A protein surface that mixes charged and greasy side chains poses an awkward chemical problem: a binder has to cover the carbon without stranding the charges away from water. The site here was such a surface, with glutamates and lysine lying among valine, isoleucine and proline on the helices of an ATP-cone domain-containing protein from unclassified Candidatus Hadarchaeia.

Target sequence: MEIRVVKKSGESELFQKEKIVKACIGAGASPEVAQKIADDVAKTVRDQIPTSEIRTAVLERLRAENPALEATYLEHEKAKKKE

Starting design, an 82-residue minibinder: SLEEYVEALEAAAESGGKEALKRALTDLVLNTDSAPDRTTRRIVRILARAGMLSKRQVRRLERKIPNFQDVAFELLNIVQNQ

Folding the sequences together gives this model.
Amino acid sequence: MEIRVVKKSGESELFQKEKIVKACIGAGASPEVAQKIADDVAKTVRDQIPTSEIRTAVLERLRAENPALEATYLEHEKAKKKE
Amino acid sequence: SLEEYVEALEAAAESGGKEALKRALTDLVLNTDSAPDRTTRRIVRILARAGMLSKRQVRRLERKIPNFQDVAFELLNIVQNQ
């Protein structure tokens, strides 16, 4: 069963757990922690889930592992919007 | 480009620094969604020649080809535990 996620724009795309893994690694998480977070979030998703809900779930788990990981994620997110 | 990331990985493996190798591999993985089978196999062999993989690990990784992302994530796990 393919799960689709919905962006704020209304556009949908396939849910890809691998995107969560990469985002967590980029925030400074170890590959093992990144995979665990991605697996745990994947268990909570449903078809047509808003991307904002996935973002919140990932941030909560990054903060639980280490608040510095959440902070790094947010810094990188701001840098991309500034471009 | 993928080739530039692979060349950087090879250079890091030859220079011998574990941290440089981890960084080069991480950059490759974060910036690559897919790769041709021959390139994925080359990446595995670069790490094997650098002494980071046992023969058993090489065989397991090669069986996962063509799934580049599965191979890449397992490589990161192995290298981080070194």
């Amino acid at each position: 069963m393919e799960i689709r996620v919905v962006k704020k724009s209304g556009e949908s795309e396939l849910f890809q757990k691998e995107k969560i893994v990469k985002a967590c690694i980029g925030a400074g998480a170890s590959p093992e922690v990144a995979q665990k977070i991605a697996d745990d979030v994947a268990k909570t998703v449903r078809d047509q889930i808003p991307t904002s809900e996935i973002r919140t779930a990932v941030l909560e788990r990054l903060r639980a592992e280490n608040p510095a990981l959440e902070a790094t994620y947010l810094e990188h997110e701001k840098a991309k919007k500034k471009e | 480009s993928l080739e530039e990331y692979v060349e950087a990985l090879e250079a890091a493996a030859e220079s011998g620094g574990k941290e440089a190798l981890k960084r080069a591999l991480t950059d490759l993985v974060l910036n690559t969604d897919s790769a041709p089978d021959r390139t994925t196999r080359r990446i595995v062999r670069i790490l094997a020649r650098a002494g980071m993989l046992s023969k058993r690990q090489v065989r397991r990784l090669e069986r996962k080809i063509p799934n580049f992302q599965d191979v890449a994530f397992e490589l990161l796990n192995i290298v981080q535990n070194q």

Every structure here, and every gain, loss or tie, was computed rather than measured.

At the start, the binder's Leu30 lay against the target's Lys22 and Ile25, while its Thr32 backbone and Asp33 side chain made a hydrogen bond and a salt bridge to Lys22. The binder's fifth helix ran from the target's Glu18 to Pro31 and Glu32. Each mutant was compared with the working design, the best one up to that point.

## T26V and Q69Y

T26V with Q69Y likely made a poorer binder than the starting design. Thr26 had grazed the target's Ile25, and Gln69 had rested on its Glu18. The mutant had no reliable placement on the target, and neither change could be blamed alone.

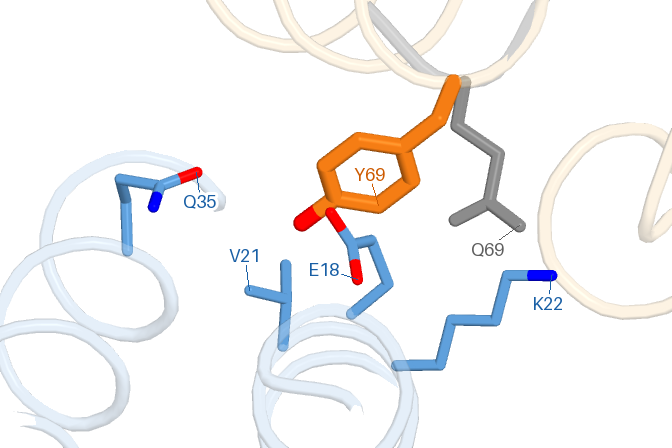
Q69Y overlaid on the earlier pose near Glu18, Val21, Lys22 and Gln35, with the old side chain gray, the new one orange and target residues blue. Each close-up shows one of several predicted models, with close polar atoms joined by dashes; only those that persist from model to model count as bonds in the text.

## F73N and L76E

The F73N and L76E mutant was predicted to bind less strongly. Phe73 had covered the target's Glu18, Val21 and Lys22, and Leu76 its Pro31. Making both polar presumably gave up nonpolar packing, though no dependable pose emerged to show it.

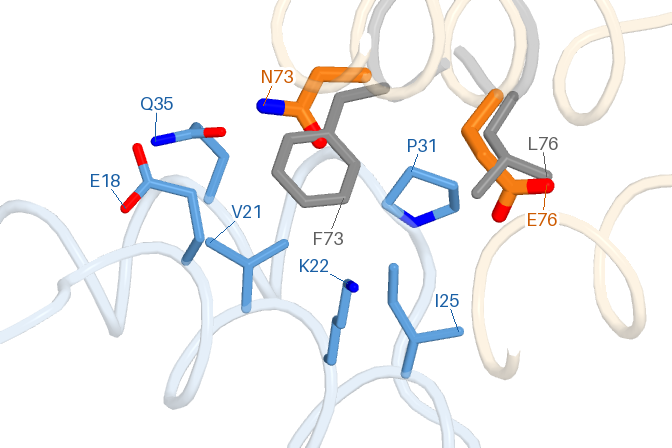
F73N and L76E overlaid on the earlier pose, near target Glu18, Val21, Lys22, Ile25, Pro31 and Gln35.

## L25Q

With L25Q, binding was expected to decrease. The binder's Leu25 had no consistent contact with the target, yet the mutant's docking became uncertain. The contacts offered no explanation.

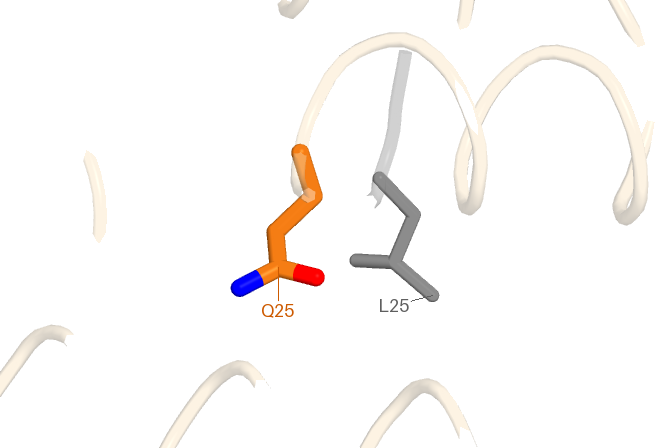
L25Q, with no target residue near enough to draw.

## V29R

In the model, V29R seemed to weaken binding. Val29 had just brushed the target's Lys22, and the mutant found no convincing pose. A long, positive arginine may have been unwelcome beside that lysine.

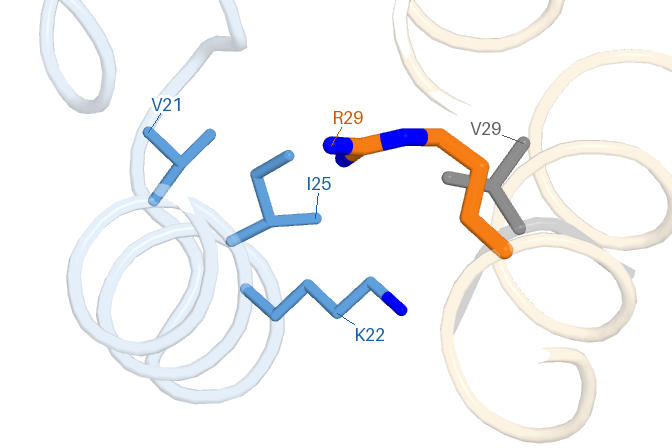
V29R overlaid on the earlier pose, by target Val21, Lys22 and Ile25.

## L76W

Per the model, L76W probably lowered affinity. Leu76 had sat against the target's Pro31, whereas the tryptophan mutant could not be placed with confidence. Its double ring was perhaps too bulky there.

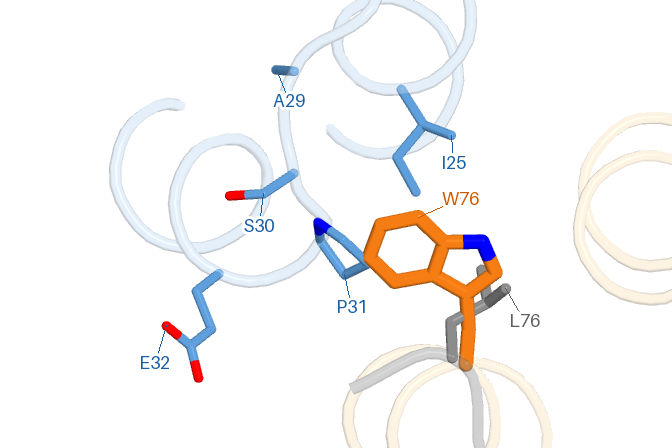
L76W overlaid on the earlier pose, by target Ile25, Ala29, Ser30, Pro31 and Glu32.

## Q69L

Q69L likely made a far better binder, and this mutant became the working design. Leucine packed against the target's Glu18, just as glutamine had. Glutamate has a carbon stem beneath its charge, and a nonpolar side chain plausibly suited that stem better than an amide did.

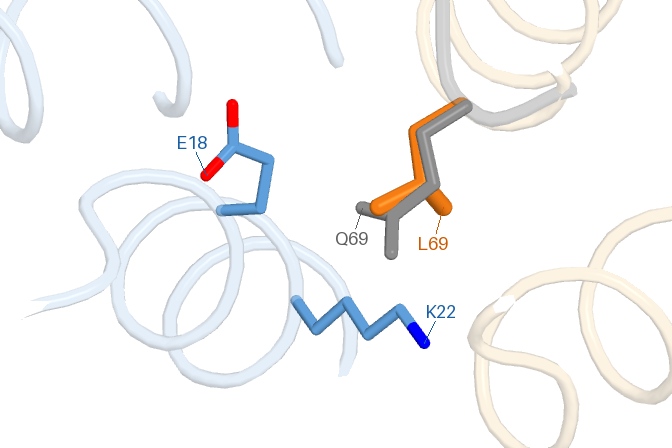
Q69L beside target Glu18 and Lys22.

## T26F

The T26F mutant was predicted to bind much less strongly than the new working design. Threonine's light touch on the target's Ile25 gave way to an uncertain pose for the whole binder. There may have been too little room for a ring.

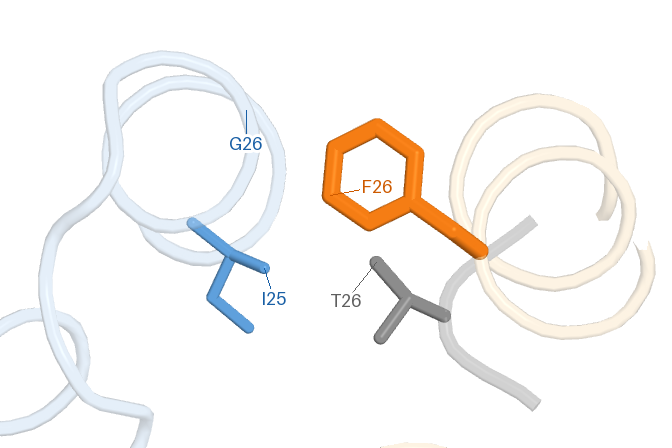
T26F near target Ile25 and Gly26.

## L61A and N77R

With L61A and N77R, binding was expected to increase, and both were carried forward. Position 61 made no lasting target contact with either side chain. Asn77 had scarcely reached the target's Pro31 and Glu32, while Arg77 packed against Glu32. Its length and complementary charge made arginine the likelier contributor, but the two changes were never separated.

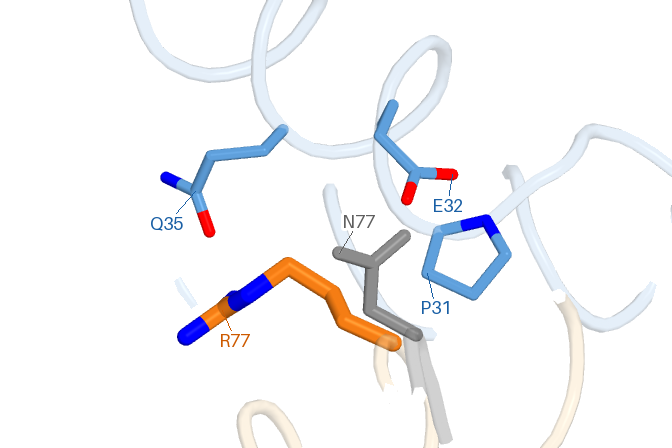
N77R by target Pro31, Glu32 and Gln35.

## L76F

L76F seemed to weaken predicted binding sharply. Phenylalanine kept leucine's contact with the target's Pro31 and added Ile25, but the binder's Gln80 lost its hold on Pro31. As with tryptophan, extra bulk may have disturbed the fit, despite the added contact.

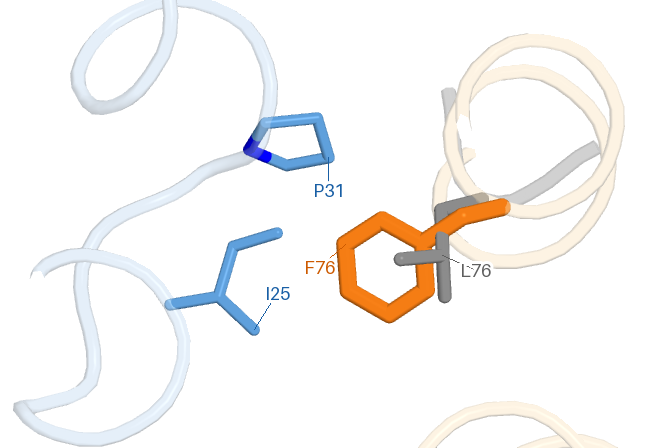
L76F beside target Ile25 and Pro31.

## L25Q on the current working design

Per the model, L25Q probably left affinity unchanged this time, and it was not kept. Neither side chain engaged the target steadily, though the binder's Asp70 now sat near the like-charged Glu18 of the target. Perhaps the revised interface could absorb a change that the starting one could not.

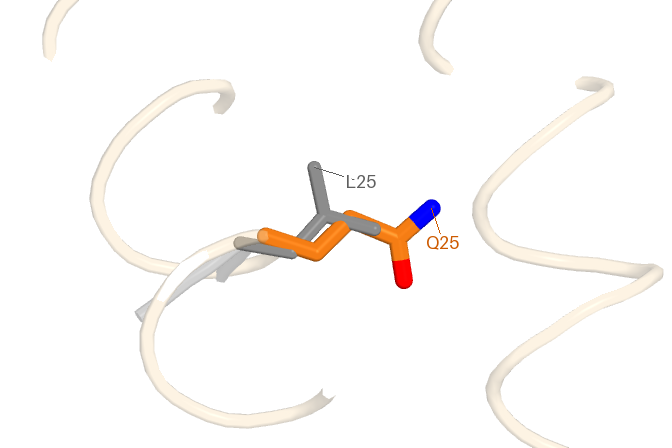
L25Q again, with no target residue within drawing range.

## F73I

F73I likely made a far poorer binder. Phe73 had spanned the target's Glu18, Val21 and Lys22, and with isoleucine no trustworthy pose remained. Being nonpolar was apparently not enough: the broad, flat ring seemed to matter.

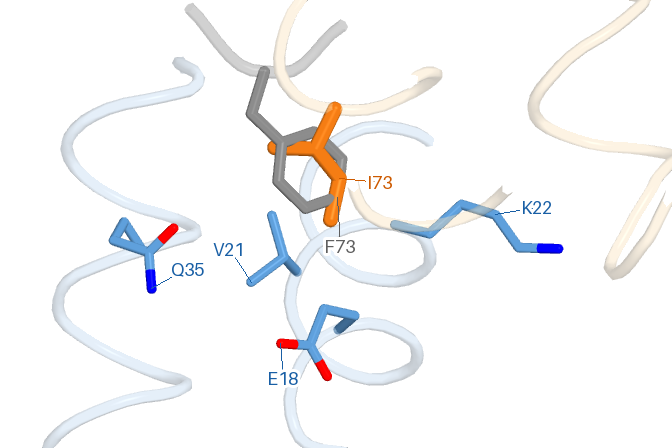
F73I near target Glu18, Val21, Lys22 and Gln35.

## L76I and R77K

The L76I and R77K mutant was predicted to bind less strongly. Ile76 still met the target's Pro31, but Lys77 only skimmed Pro31 and Glu32, where arginine had packed on Glu32. Positive charge alone may not have sufficed, although isoleucine's different branching could also have cost something.

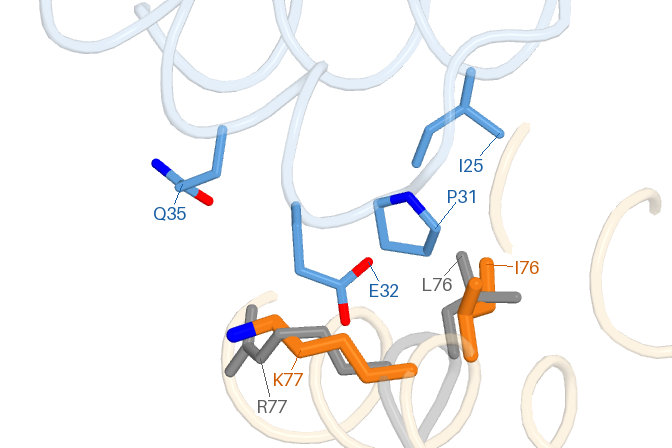
L76I and R77K near target Ile25, Pro31, Glu32 and Gln35.

## L30M and F73E

With L30M and F73E, binding was expected to fall steeply. Leu30 had packed on the target's Lys22 and Ile25, and Phe73 on Glu18, Val21 and Lys22; the mutant had no credible pose. Swapping the ring for a negative charge near Glu18 was the obvious suspect, but methionine's share was unknown.

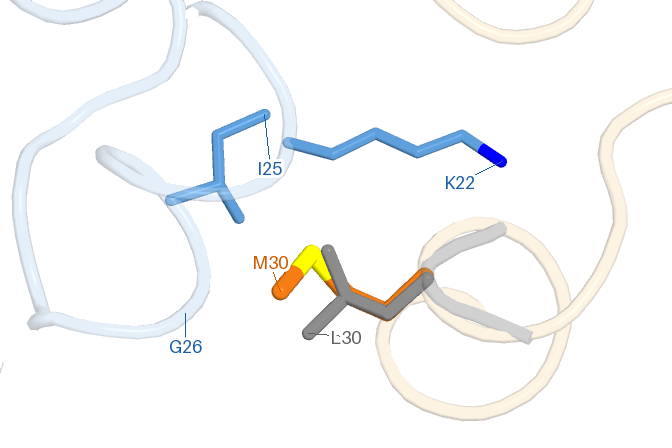
L30M overlaid on the earlier pose, by target Lys22, Ile25 and Gly26.

## Q80F

Q80F seemed to strengthen binding in the model, and it joined the working design. Phenylalanine packed on the target's Pro31, as glutamine had, and aromatic faces often sit well against proline rings. The binder's Arg77 also gained a hydrogen bond to the target's Gln35, while its Asp70 came close to Glu18, a potentially repulsive pairing.

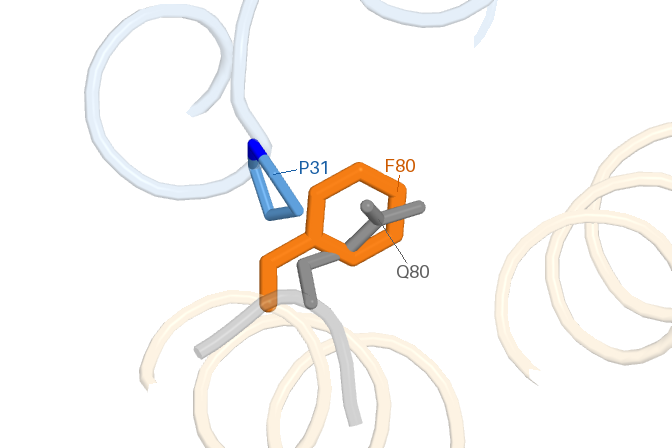
Q80F beside target Pro31.

## L69T

Per the model, L69T probably lowered affinity. In the working design Leu69 now touched both Glu18 and Lys22 of the target, but threonine reached only Glu18, and the binder's Arg77 lost its hydrogen bond to Gln35. A shorter, more polar side chain presumably covered those carbon stems less well.

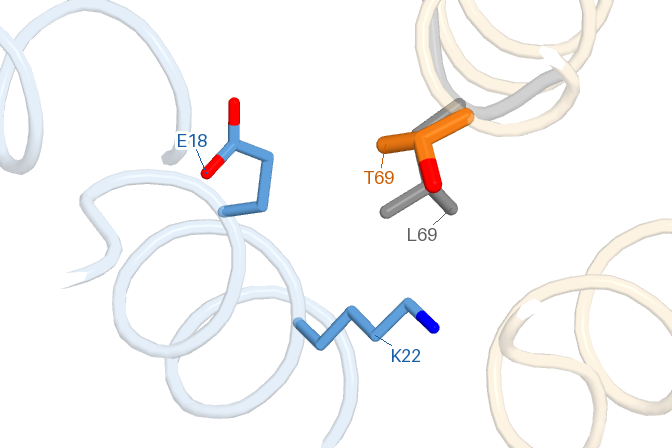
L69T beside target Glu18 and Lys22.

## F80L

F80L likely made a poorer binder. Leucine still met the target's Pro31, but the binder's Leu76 and Arg77 both lost contact with that proline, and Arg77's bond to Gln35 disappeared. The phenyl ring may have helped seat this whole stretch of helix.

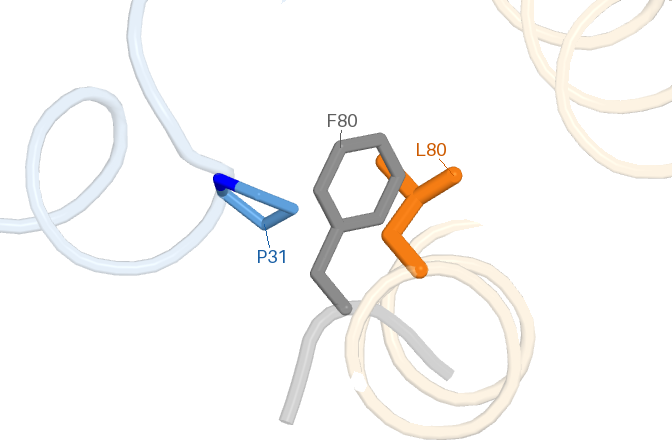
F80L beside target Pro31.

## F80V and N81Y

The F80V and N81Y mutant was predicted to bind much less strongly, and it could not be docked reliably. It gave up both the ring on the target's Pro31 and the asparagine that hydrogen-bonded to Glu32. Either loss, or both, could have been responsible.

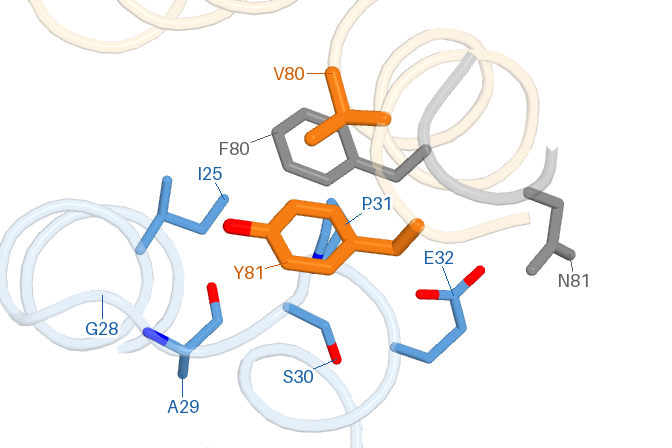
F80V and N81Y overlaid on the earlier pose, near target Ile25, Gly28, Ala29, Ser30, Pro31 and Glu32.

## What this target wants

The best design overall carried L61A, Q69L, N77R and Q80F. It had a confidently modelled interface and was predicted to bind far better than the start.

Final design: SLEEYVEALEAAAESGGKEALKRALTDLVLNTDSAPDRTTRRIVRILARAGMLSKRQVRRAERKIPNFLDVAFELLRIVFNQ

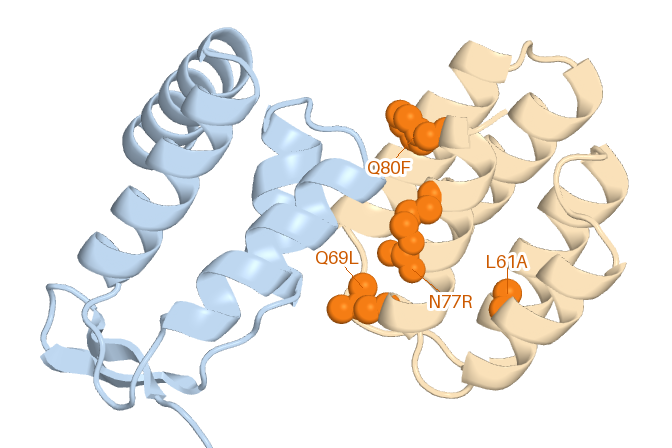
The final complex, with the target pale blue, the binder pale orange and the changed side chains as orange spheres.

The predictions favored nonpolar cover for two patches of the target. Around Glu18, Val21 and Lys22, they preferred leucine at binder position 69 and phenylalanine at 73, with Leu30 extending the cover to Ile25. Around Pro31, they preferred a modest leucine at 76 and an aromatic ring at 80.

Polar partners completed the modelled interface. The binder's Arg77, introduced together with Ala61, reached the target's Glu32 and Gln35, and its Asn81 hydrogen-bonded to Glu32. The target's Lys22 was held by Asp33 and the backbones of Val29 and Thr32, although the loop residues 32 and 33 were never varied.

The predictions argued against aromatic bulk at binder positions 26 and 76, arginine at 29, threonine at 69, and giving up either ring at 73 or 80. They favored side chains sized to each spot, since one that touched more of the target could still fare worse.